Student: Let's start with the target. It is a putative HNHc nuclease from Fusobacterium mortiferum, or possibly one domain of it. The binder is an antibody Fv, with a heavy-chain domain (VH) and a light-chain domain (VL), each numbered sequentially.
Target sequence: MERITEKQRRYIFVLVRNYADLTKYTPEEAREILTIIYCHQNSVPSFSLSDCSQERASDFIEFILKYTEEWGK
Starting design: VH: EVQLVESGGGLVQPGGSLKLSCAASGFTFSYVDIHWVRQASGKGLEWVGRIRGKVPGYATAYAASMRGRLTISRDDSKNTAFLQMNSLKSDDTAMYYCVIENGLTSLQWGQGTLVTVSS VL: DIVMTQSPLSLSVTPGEPASISCRSSQSLLLSSGKNALEWYLQKPGQSPQPLIYLASKRASGVPDRFSGSGSGTDFTLKIIRVEAEDAGTYYCMQNRQSTLTFGQGTRLEIK

The two are predicted to dock like this:
């Protein structure tokens, strides 16, 4: 099982920060609520972005893009 | 589908109190911020205050014009937000709207509840 | 608070003709993403406000493509390519950059 890459982690950080700025959340609040929504919608247990698979990270990126209407940009 | 229903409006005398309710359905209530916005007859829209969702710790904010007279609260188990208004004045007469902010798209507005402050 | 200023405050338009409404903010509405925290609402007579545009240029769900929003920073415009009778009402711009939401004064659109 390959772990999350640095490129994936940096991209998630950018997406989370943009969501935080949009919602006036702190970056940590934004990460928390995006993770909660993702896990609920996909019926998956909570996970850590510092300790997840590349597959999980890729799926989470796709979720954020769709959820924030940034898909295909 | 998203639904917002305000209630609790009516006629109240100056100096009185009133508690408005906003019942919501069709979405995860604990994720959203709830605003109250009012509109006096023939006038523009005026933000009154808001309460944030669970993750930001239900933080509240109020318009300076309403300072000390309002309390916004919510009960996520009942999908309901509240606006407690005290020391009402005649210039508080307005339609009061419950407004949902999810942070991604436009605000979603209820139909409003009328508050009339008159002797 | 960010002050929002609309012009004109009243507009009378023949059906089928274009309409344009300006909104200016006292501070920049630009977000870190490059989007702008500016929204447009229509309030038809006797109704609550309904969404038209968010993030300065994105149409809300169900809004016809004759409505478009543009602008960045402090200057924003709502355009209606061909006005229809159902477009009558008061148009408000709103900033969502700060926790205190503030609205323009409104622009009353009347159909001749």
């Amino acid at each position: 099982m390959e772990r999350i890459t640095e490129k994936q982690r940096r991209y998630i950080f950018v997406l989370v920060r943009n969501y935080a700025d949009l919602t006036k959340y702190t970056p940590e609040e934004a990460r928390e609520i995006l993770t909660i929504i993702y896990c609920h919608q996909n019926s998956v247990p909570s996970f850590s972005l510092s300790d997840c698979s590349q597959e999980r990270a890729s799926d989470f990126i796709e979720f954020i893009l769709k959820y924030t209407e940034e898909w295909g940009k | 589908e998203v639904q917002l229903v305000e209630s609790g409006g009516g006629l109240v005398q100056p100096g009185g109190s009133l508690k408005l309710s906003c019942a919501a359905s069709g979405f995860t209530f604990s994720y959203v911020d709830i605003h109250w916005v009012r509109q006096a007859s023939g006038k523009g829209l005026e933000w009154v205050g808001r309460i944030r969702g669970k993750v930001p710790g239900y933080a509240t904010a109020y318009a300076a014009s309403m300072r000390g007279r309002l309390t916004i609260s919510r009960d996520d188990s009942k999908n309901t937000a509240f606006l407690q208004m005290n020391s009402l004045k005649s210039d508080d007469t307005a339609m009061y709207y419950c407004v949902i902010e999810n942070g991604l798209t436009s605000l979603q507005w209820g139909q409003g509840t009328l508050v009339t402050v008159s002797s | 608070d960010i002050v929002m200023t609309q012009s004109p405050l009243s507009l009378s338009v023949t059906p089928g003709e274009p309409a344009s409404i300006s909104c200016r903010s006292s501070q920049s509405l630009l977000l870190s993403s490059g989007k702008n925290a500016l929204e447009w609402y229509l309030q038809k007579p006797g109704q609550s406000p309904q969404p038209l545009i968010y993030l300065a240029s994105k149409r809300a769900s169900g809004v016809p493509d004759r409505f478009s929003g543009s602008g960045s920073g402090t200057d924003f415009t709502l355009k209606i390519i061909r006005v229809e009778a159902e477009d009558a009402g008061t148009y408000y711009c709103m900033q969502n950059r700060q926790s205190t939401l503030t609205f323009g004064q409104g622009t009353r659109l009347e159909i001749k």
Where does the binder sit?

Tutor: On a patch made of helices and a loop. The target's Tyr19, Asp21 and Leu22 lead into a loop of Thr23, Lys24 and Tyr25. Beside it, one helix offers Glu29, Glu32, Ile33, Ile36, Ile37 and His40, and another offers Tyr67, Glu70 and Trp71. VH covers the isoleucines and much of the loop, while VL reaches Lys24, Asp21 and Glu70. The structures are computed, not measured, and wherever we speak of better or worse binding, that too is a model's prediction.

Student: The first variant pairs VH p.Thr28Ile with VH p.Tyr31Leu. Thr28 has no steady target contact. Tyr31 lies against the target's Ile33, Ile36 and Ile37, and its backbone hydrogen-bonds to Tyr25. What happens?

Tutor: The variant is more likely to bind, by the model, so both mutations enter the current lead. Ile28 now reaches the target's His40, and Leu31 keeps all of Tyr31's contacts. Probably the greasy side chains suit this isoleucine-rich surface, though the pair can't be separated.

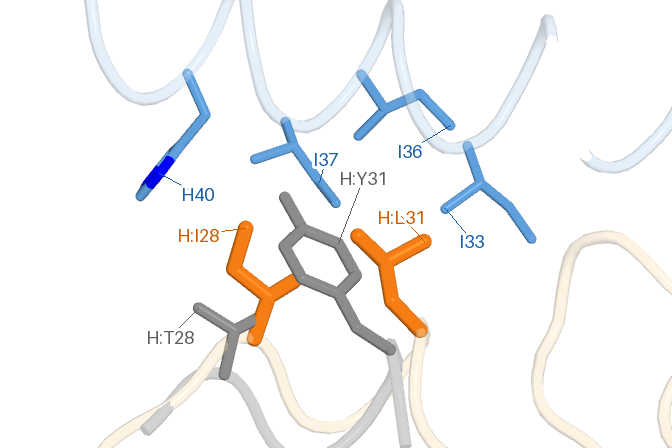
VH p.Tyr31Leu and p.Thr28Ile near the target's Ile33, Ile36, Ile37 and His40, with old side chains gray, new ones orange and target residues blue. Each close-up shows one of several predicted models, with close polar atoms joined by dashes; the text follows the consensus of the predictions, so the two can differ.

Student: Next come VH p.Val55Leu and VL p.Lys35Asp. Val55 touches the target's Glu29, Glu32 and Ile33; Lys35 has no steady contact in the current lead.

Tutor: This one is predicted to bind worse, and the current lead stays. Leu55 keeps Glu32 and Ile33 but loses Glu29, and Asp35 gains nothing. Leucine's different shape may fit less well here, but the contacts explain only part of the result.

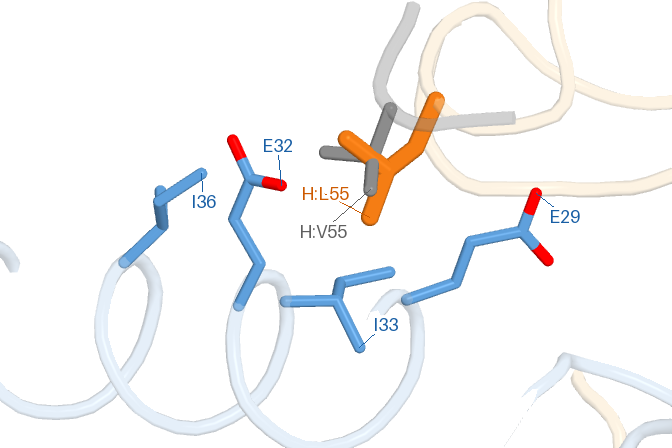
VH p.Val55Leu beside the target's Glu29, Glu32, Ile33 and Ile36.

Student: What about VL p.Ser33Tyr with VL p.Lys35Ile? Ser33 hydrogen-bonds to the target's Asp21 through its backbone, and Lys35 still lacks a steady contact.

Tutor: Together they are computed to be neutral, so neither is kept. Tyr33 turns to the target's Asn18, and Ile35 settles against Leu22 and Trp71. Backbone bonds to Asp21 disappear, which may offset those gains.

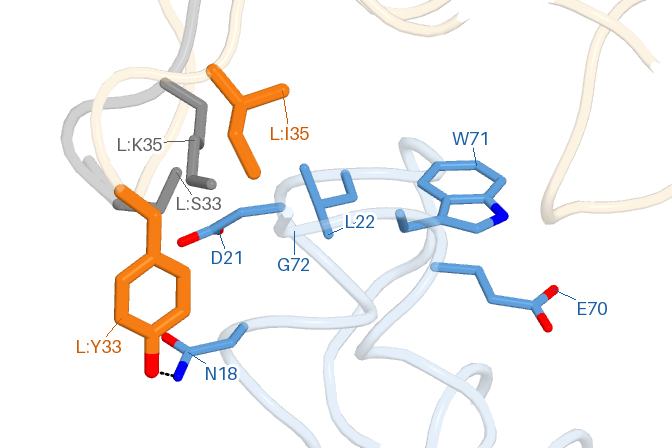
VL p.Lys35Ile and p.Ser33Tyr near the target's Asn18, Asp21, Leu22, Glu70, Trp71 and Gly72.

Student: Now VH p.Gly103Gln and VL p.Ser33Asn. Gly103 only grazes the target's Leu22 and Thr23, while Ser33 has that backbone bond to Asp21.

Tutor: The model finds this variant more likely to bind, and both mutations join the current lead. Gln103 meets the target's Thr23, Lys24 and Tyr25, and its side chain hydrogen-bonds to Lys24's backbone. Asn33 gives up the Asp21 bond and rests on Leu22. A polar side chain where glycine had none plausibly helps, but Asn33 may share the credit.

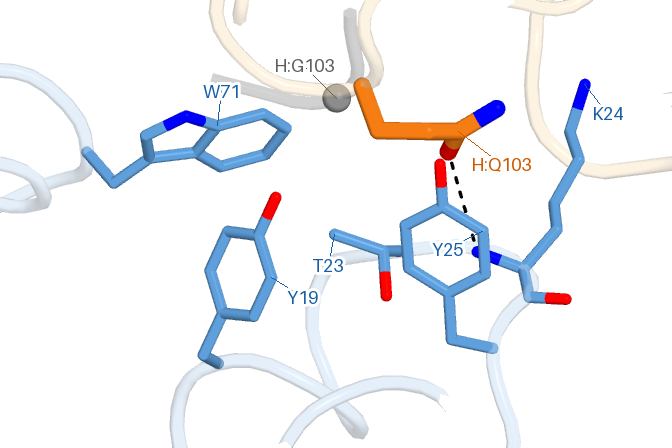
VH p.Gly103Gln near the target's Tyr19, Thr23, Lys24, Tyr25 and Trp71.

Student: Suppose VH p.Leu31Ile is combined with VH p.Gln103Gly. Leu31 touches the target's Ile36 and Ile37 and keeps its backbone bond to Tyr25; Gln103 has the loop contacts you just described.

Tutor: No real change is predicted, and the current lead keeps Leu31 and Gln103. Ile31 holds the backbone bond and adds Ile33, while Gly103 drops back to grazing Leu22 and Thr23. A gain at 31 may be hiding a loss at 103, but this pair can't show it.

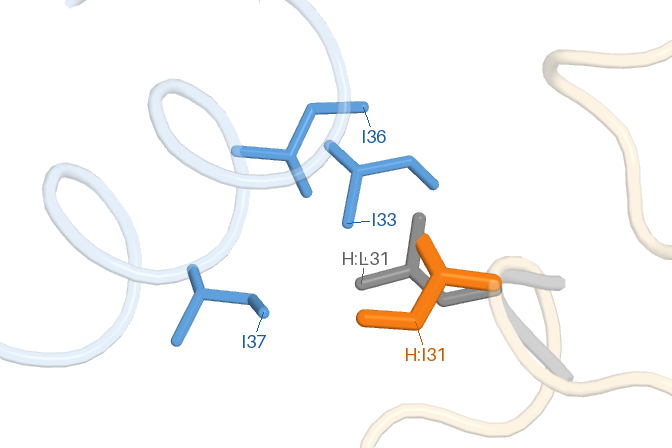
VH p.Leu31Ile against the target's Ile33, Ile36 and Ile37.

Student: Then VH p.Arg52Tyr and VL p.Asn33Tyr. Arg52's side chain hydrogen-bonds to Lys24's backbone and lies along the target's Lys24 and Tyr25. Asn33 sits on Leu22.

Tutor: That combination is computed to be unfavorable, leaving the current lead in place. Tyr52 touches only Tyr25, and Tyr33 moves to the target's Asn18. The salt bridge from VH Glu101 to Lys24 goes too. Losing hold of Lys24 is the likely reason.

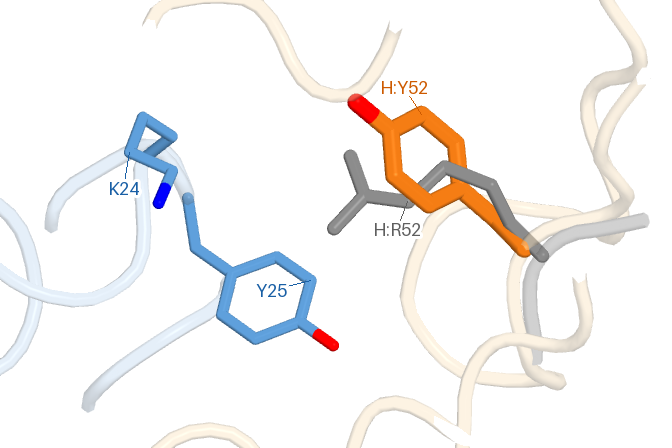
VH p.Arg52Tyr near the target's Lys24 and Tyr25.

Student: Does another aromatic behave differently? Take VH p.Arg52Phe with VL p.Leu101Tyr, where Leu101 just brushes the target's Lys24.

Tutor: By the model, it is less likely to bind than the current lead, which stands. Phe52 still covers Lys24 and Tyr25, and Tyr101 brushes Lys24 much as leucine did. But phenylalanine's side chain can't hydrogen-bond, so Arg52's link to Lys24's backbone is gone, which probably matters.

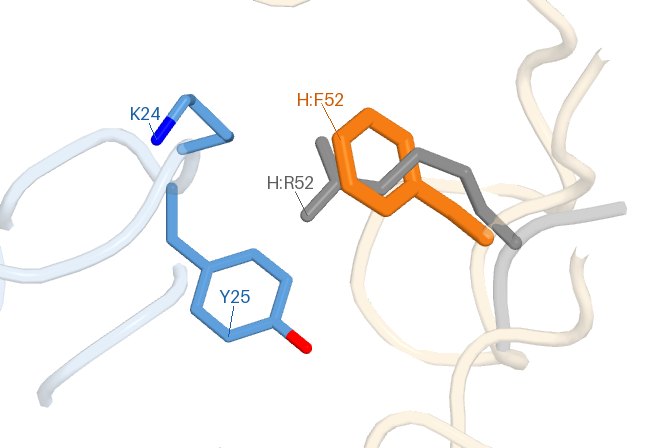
VH p.Arg52Phe near the target's Lys24 and Tyr25.

Student: Lysine would at least keep the charge. How does VH p.Arg52Lys fare alongside VH p.Leu104Phe? Leu104 lies on the target's Tyr67 and Trp71, with a backbone bond to Trp71.

Tutor: The pair is predicted to bind worse, and neither mutation is adopted. Lys52 merely skims the target's Lys24. Phe104 keeps Tyr67 and Trp71 but not the backbone bond. Positive charge alone doesn't seem to replace arginine's hydrogen bond, though Phe104 may contribute.

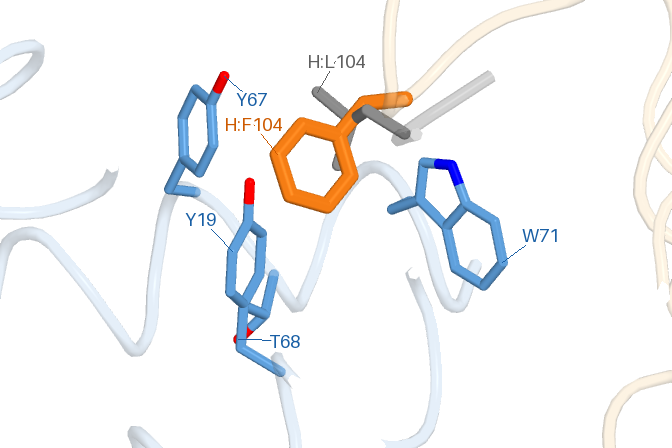
VH p.Leu104Phe near the target's Tyr19, Tyr67, Thr68 and Trp71.

Student: Consider VH p.Arg52Met plus VH p.Val55Trp. Arg52 has its Lys24 and Tyr25 contacts, and Val55 touches Glu29, Glu32 and Ile33.

Tutor: Here the computed effect is strongly unfavorable, so the current lead is unchanged. The model can't place this variant reliably on the target, so there are no new contacts to interpret. Tryptophan is far bulkier than valine, and crowding is one possibility.

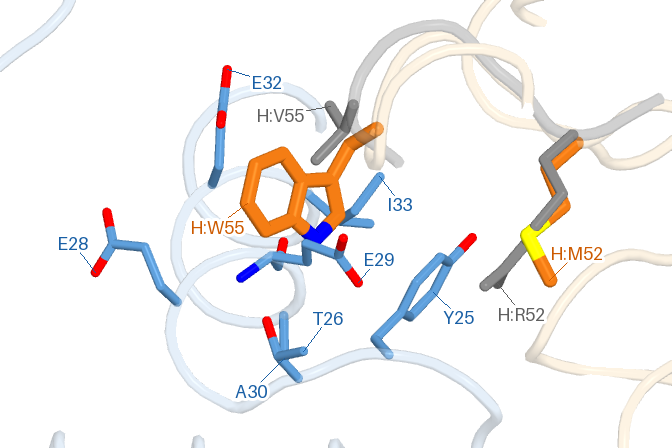
VH p.Val55Trp and p.Arg52Met, laid onto the earlier design's pose, near the target's Tyr25, Thr26, Glu28, Glu29, Ala30, Glu32 and Ile33.

Student: And VH p.Val55Tyr with VL p.Ser32Lys? Val55 has the same three contacts, and Ser32 grazes the target's Asp21.

Tutor: It is much less likely to bind, by the model, and the current lead holds. Tyr55 touches Ile33 and Ile36 but leaves both glutamates. Lys32 does form a salt bridge with Asp21, yet that doesn't rescue the variant. Tyrosine's size may be a poor match, but the contacts don't account for so large a drop.

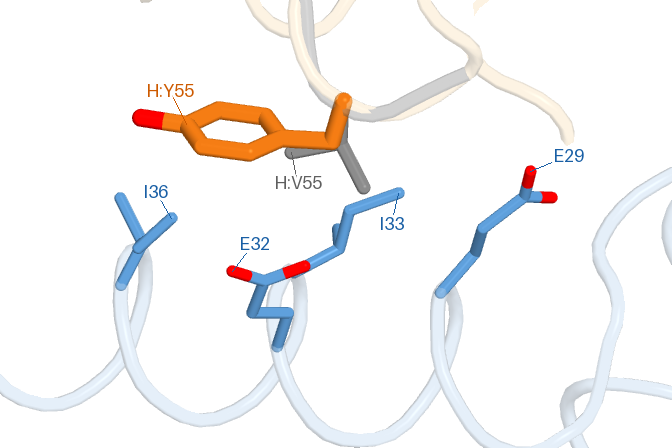
VH p.Val55Tyr near the target's Glu29, Glu32, Ile33 and Ile36.

Student: Going smaller, there is VH p.Val55Ala, paired with VH p.Leu107Glu. Leu107 has no steady target contact.

Tutor: This variant is predicted to bind far worse, and nothing carries over. Ala55 keeps Glu32 and Ile33 but loses Glu29, while Glu107 still makes no steady contact. Arg52 also loses its grip on Lys24. Alanine offers less surface than valine, but the new charge at 107 could be as much to blame.

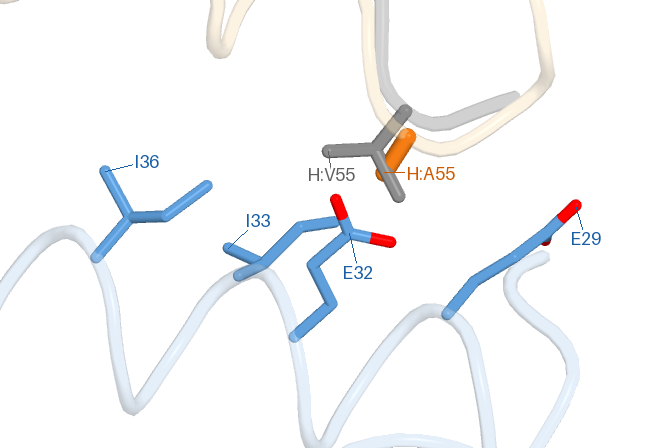
VH p.Val55Ala near the target's Glu29, Glu32, Ile33 and Ile36.

Student: What if tyrosine returns at 31, as VH p.Leu31Tyr, together with VH p.Gln103Pro? Leu31 touches Ile36 and Ile37 and bonds to Tyr25 through its backbone; Gln103 spans Thr23, Lys24 and Tyr25.

Tutor: The prediction is a large loss of binding, and the current lead remains. Tyr31 keeps the backbone bond but touches only Ile36, and Pro103 reaches only Thr23. Proline's side chain can't make glutamine's hydrogen bond, a likely part of the loss.

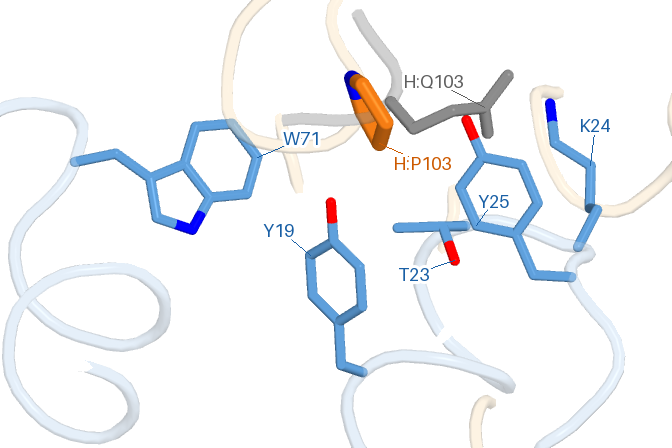
VH p.Gln103Pro near the target's Tyr19, Thr23, Lys24, Tyr25 and Trp71.

Student: On the light chain, try VL p.Asn96Ile and VL p.Leu101Glu. Asn96 hydrogen-bonds to the target's Lys24, which Leu101 only grazes.

Tutor: They are computed to be unfavorable together, so the current lead keeps Asn96 and Leu101. Ile96 bonds to Lys24 through its backbone, and VL Glu101 forms a salt bridge with that lysine. But the pose shifts, and VH Glu101 loses its own salt bridge there. The new acid may simply compete for the same partner.

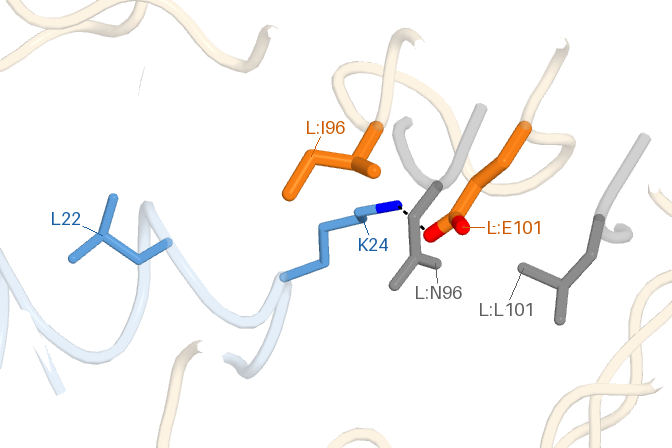
VL p.Asn96Ile and p.Leu101Glu near the target's Leu22 and Lys24.

Student: Next, VH p.Gln103Phe with VL p.Gln98Asp. Gln103 has its loop contacts and side-chain bond, and Gln98 hydrogen-bonds to Lys24 through its backbone.

Tutor: By the model, the variant is less likely to bind, and the current lead stays as it is. Phe103 touches Thr23 and Tyr25 without the hydrogen bond, and Asp98 only skims Lys24. VH Glu101's salt bridge is lost as well. Weaker polar contact with Lys24 is the likely cause.

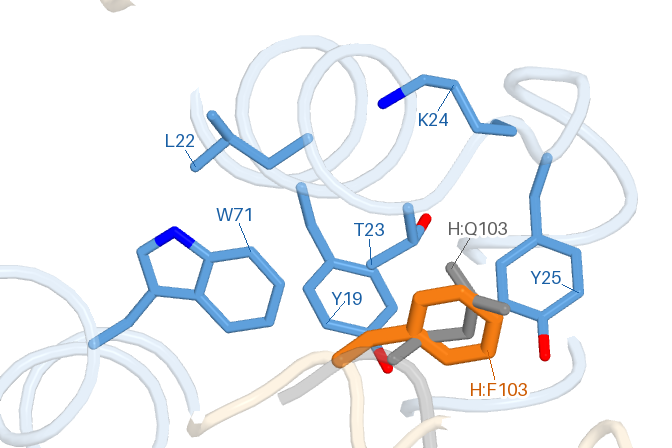
VH p.Gln103Phe near the target's Tyr19, Leu22, Thr23, Lys24, Tyr25 and Trp71.

Student: Is VH p.Gln103Met any different, when joined by VL p.Tyr54Lys? Tyr54 hydrogen-bonds to the target's Glu70.

Tutor: It is predicted to bind about as well as the current lead, which is not replaced. Met103 touches the same Thr23, Lys24 and Tyr25 but lacks the hydrogen bond, and Lys54 has no steady contact. Methionine's long side chain may make up in packing what it loses in polarity.

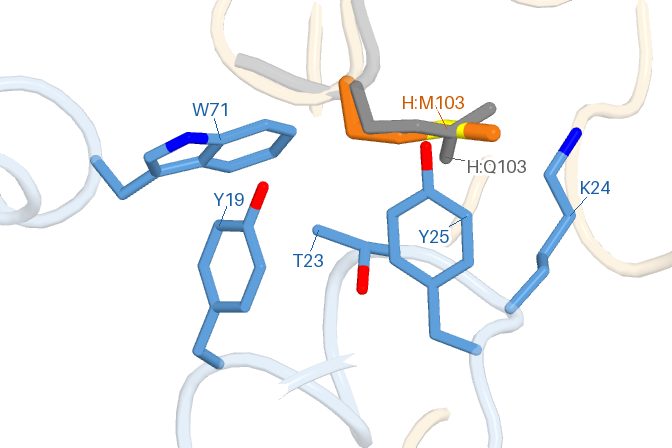
VH p.Gln103Met near the target's Tyr19, Thr23, Lys24, Tyr25 and Trp71.

Student: Now VH p.Asn102Asp and VL p.Asn33Ser. Asn102 has no steady contact, and Asn33 rests on the target's Leu22.

Tutor: The variant is predicted to bind worse, and both asparagines stay. Asp102 grazes the target's Tyr19, and Ser33 still sits on Leu22. So little changes that the contacts don't explain the result.

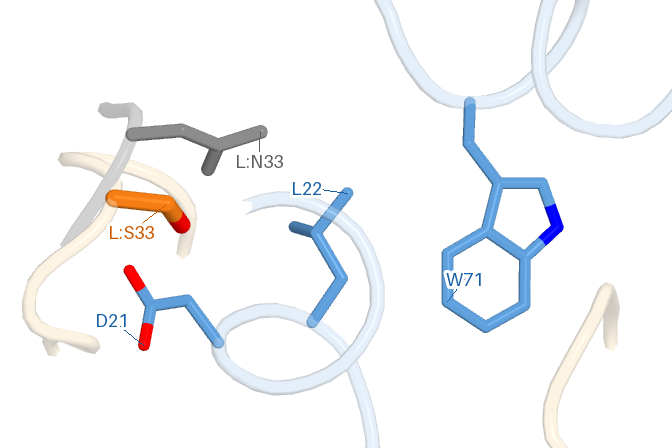
VL p.Asn33Ser near the target's Asp21, Leu22 and Trp71.

Student: There is also VH p.Arg52Leu with VL p.Leu101Ile. Arg52 still bonds to Lys24's backbone, and Leu101 still only grazes Lys24.

Tutor: That is computed to be unfavorable, so the current lead retains Arg52 and Leu101. Leu52 lies on Lys24 but can't hydrogen-bond, and Ile101 has no steady contact. VH Asp33 gains a salt bridge to Lys24, which apparently doesn't compensate.

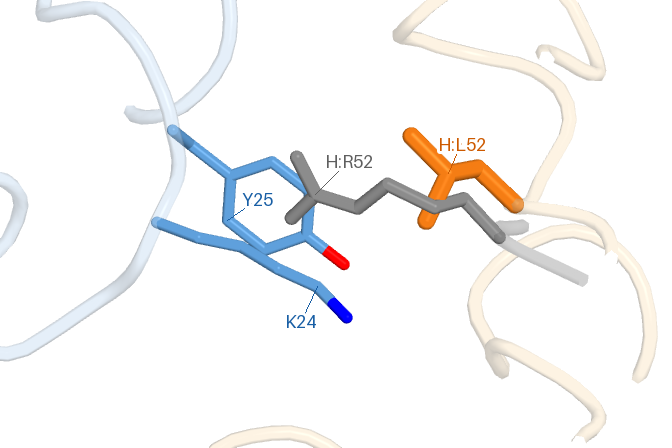
VH p.Arg52Leu near the target's Lys24 and Tyr25.

Student: How about VH p.Leu31Ile again, this time with VL p.Lys35Leu? Leu31 touches Ile36 and Ile37, and Lys35 grazes the target's Trp71 and Gly72.

Tutor: This pairing is predicted to bind better, and both mutations enter the current lead. Ile31 touches Ile33, Ile36 and Ile37 and keeps the backbone bond to Tyr25, while Leu35 rests on Trp71. A greasy side chain probably suits Trp71 better than a lysine, but the two effects aren't separated.

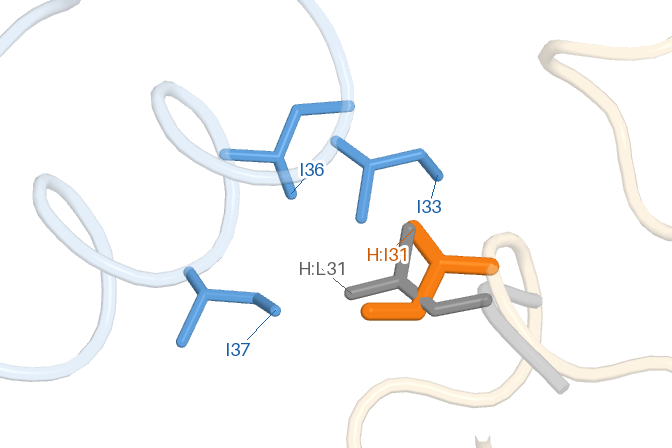
VH p.Leu31Ile against the target's Ile33, Ile36 and Ile37.

Student: So which design comes out on top?

Tutor: The current lead at this point is the best overall. It carries Ile28, Ile31 and Gln103 in VH, and Asn33 and Leu35 in VL. The model rates it far more likely to bind than the starting design, though whether it really binds is unknown.
Final design: VH: EVQLVESGGGLVQPGGSLKLSCAASGFIFSIVDIHWVRQASGKGLEWVGRIRGKVPGYATAYAASMRGRLTISRDDSKNTAFLQMNSLKSDDTAMYYCVIENQLTSLQWGQGTLVTVSS VL: DIVMTQSPLSLSVTPGEPASISCRSSQSLLLSNGLNALEWYLQKPGQSPQPLIYLASKRASGVPDRFSGSGSGTDFTLKIIRVEAEDAGTYYCMQNRQSTLTFGQGTRLEIK

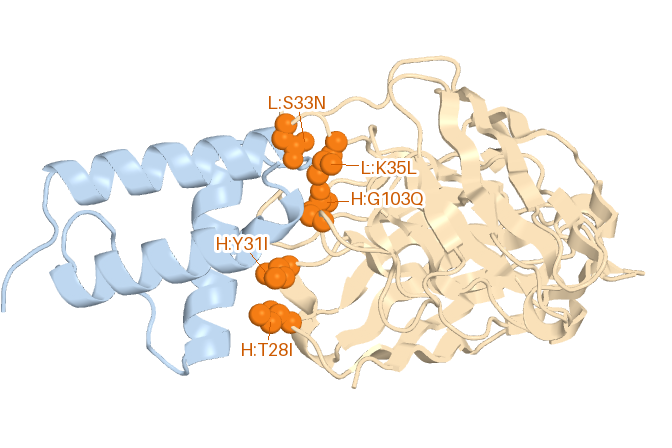
The whole final complex, with the target in pale blue, the binder in pale orange and the side chains that differ from the start as orange spheres.

Student: What does this target want from a binder, then?

Tutor: The predictions favor a greasy VH edge over Ile33, Ile36, Ile37 and His40, with isoleucine at 28 and isoleucine or leucine at 31. They favor keeping valine at VH 55: leucine, alanine, tyrosine and tryptophan all fare worse, though always alongside another mutation.

The loop around Lys24 wants polar partners. Keep arginine at VH 52, since tyrosine, phenylalanine, lysine, methionine and leucine all lose, again in pairs. VH Glu101 supplies a salt bridge, and VL Asn96 and Gln98 add hydrogen bonds. At VH 103, glutamine looks good but not essential: variants with methionine or glycine come out level, while those with phenylalanine or proline fall behind.

On the light chain, the model leans toward a greasy residue at 35, facing Trp71; leucine is in the best design, isoleucine is neutral in its pair, and aspartate is in a losing one. Asparagine at 33 is a reasonable choice, with less certainty. What to avoid is giving up the hold on Lys24, or changing the size of the side chain at VH 55.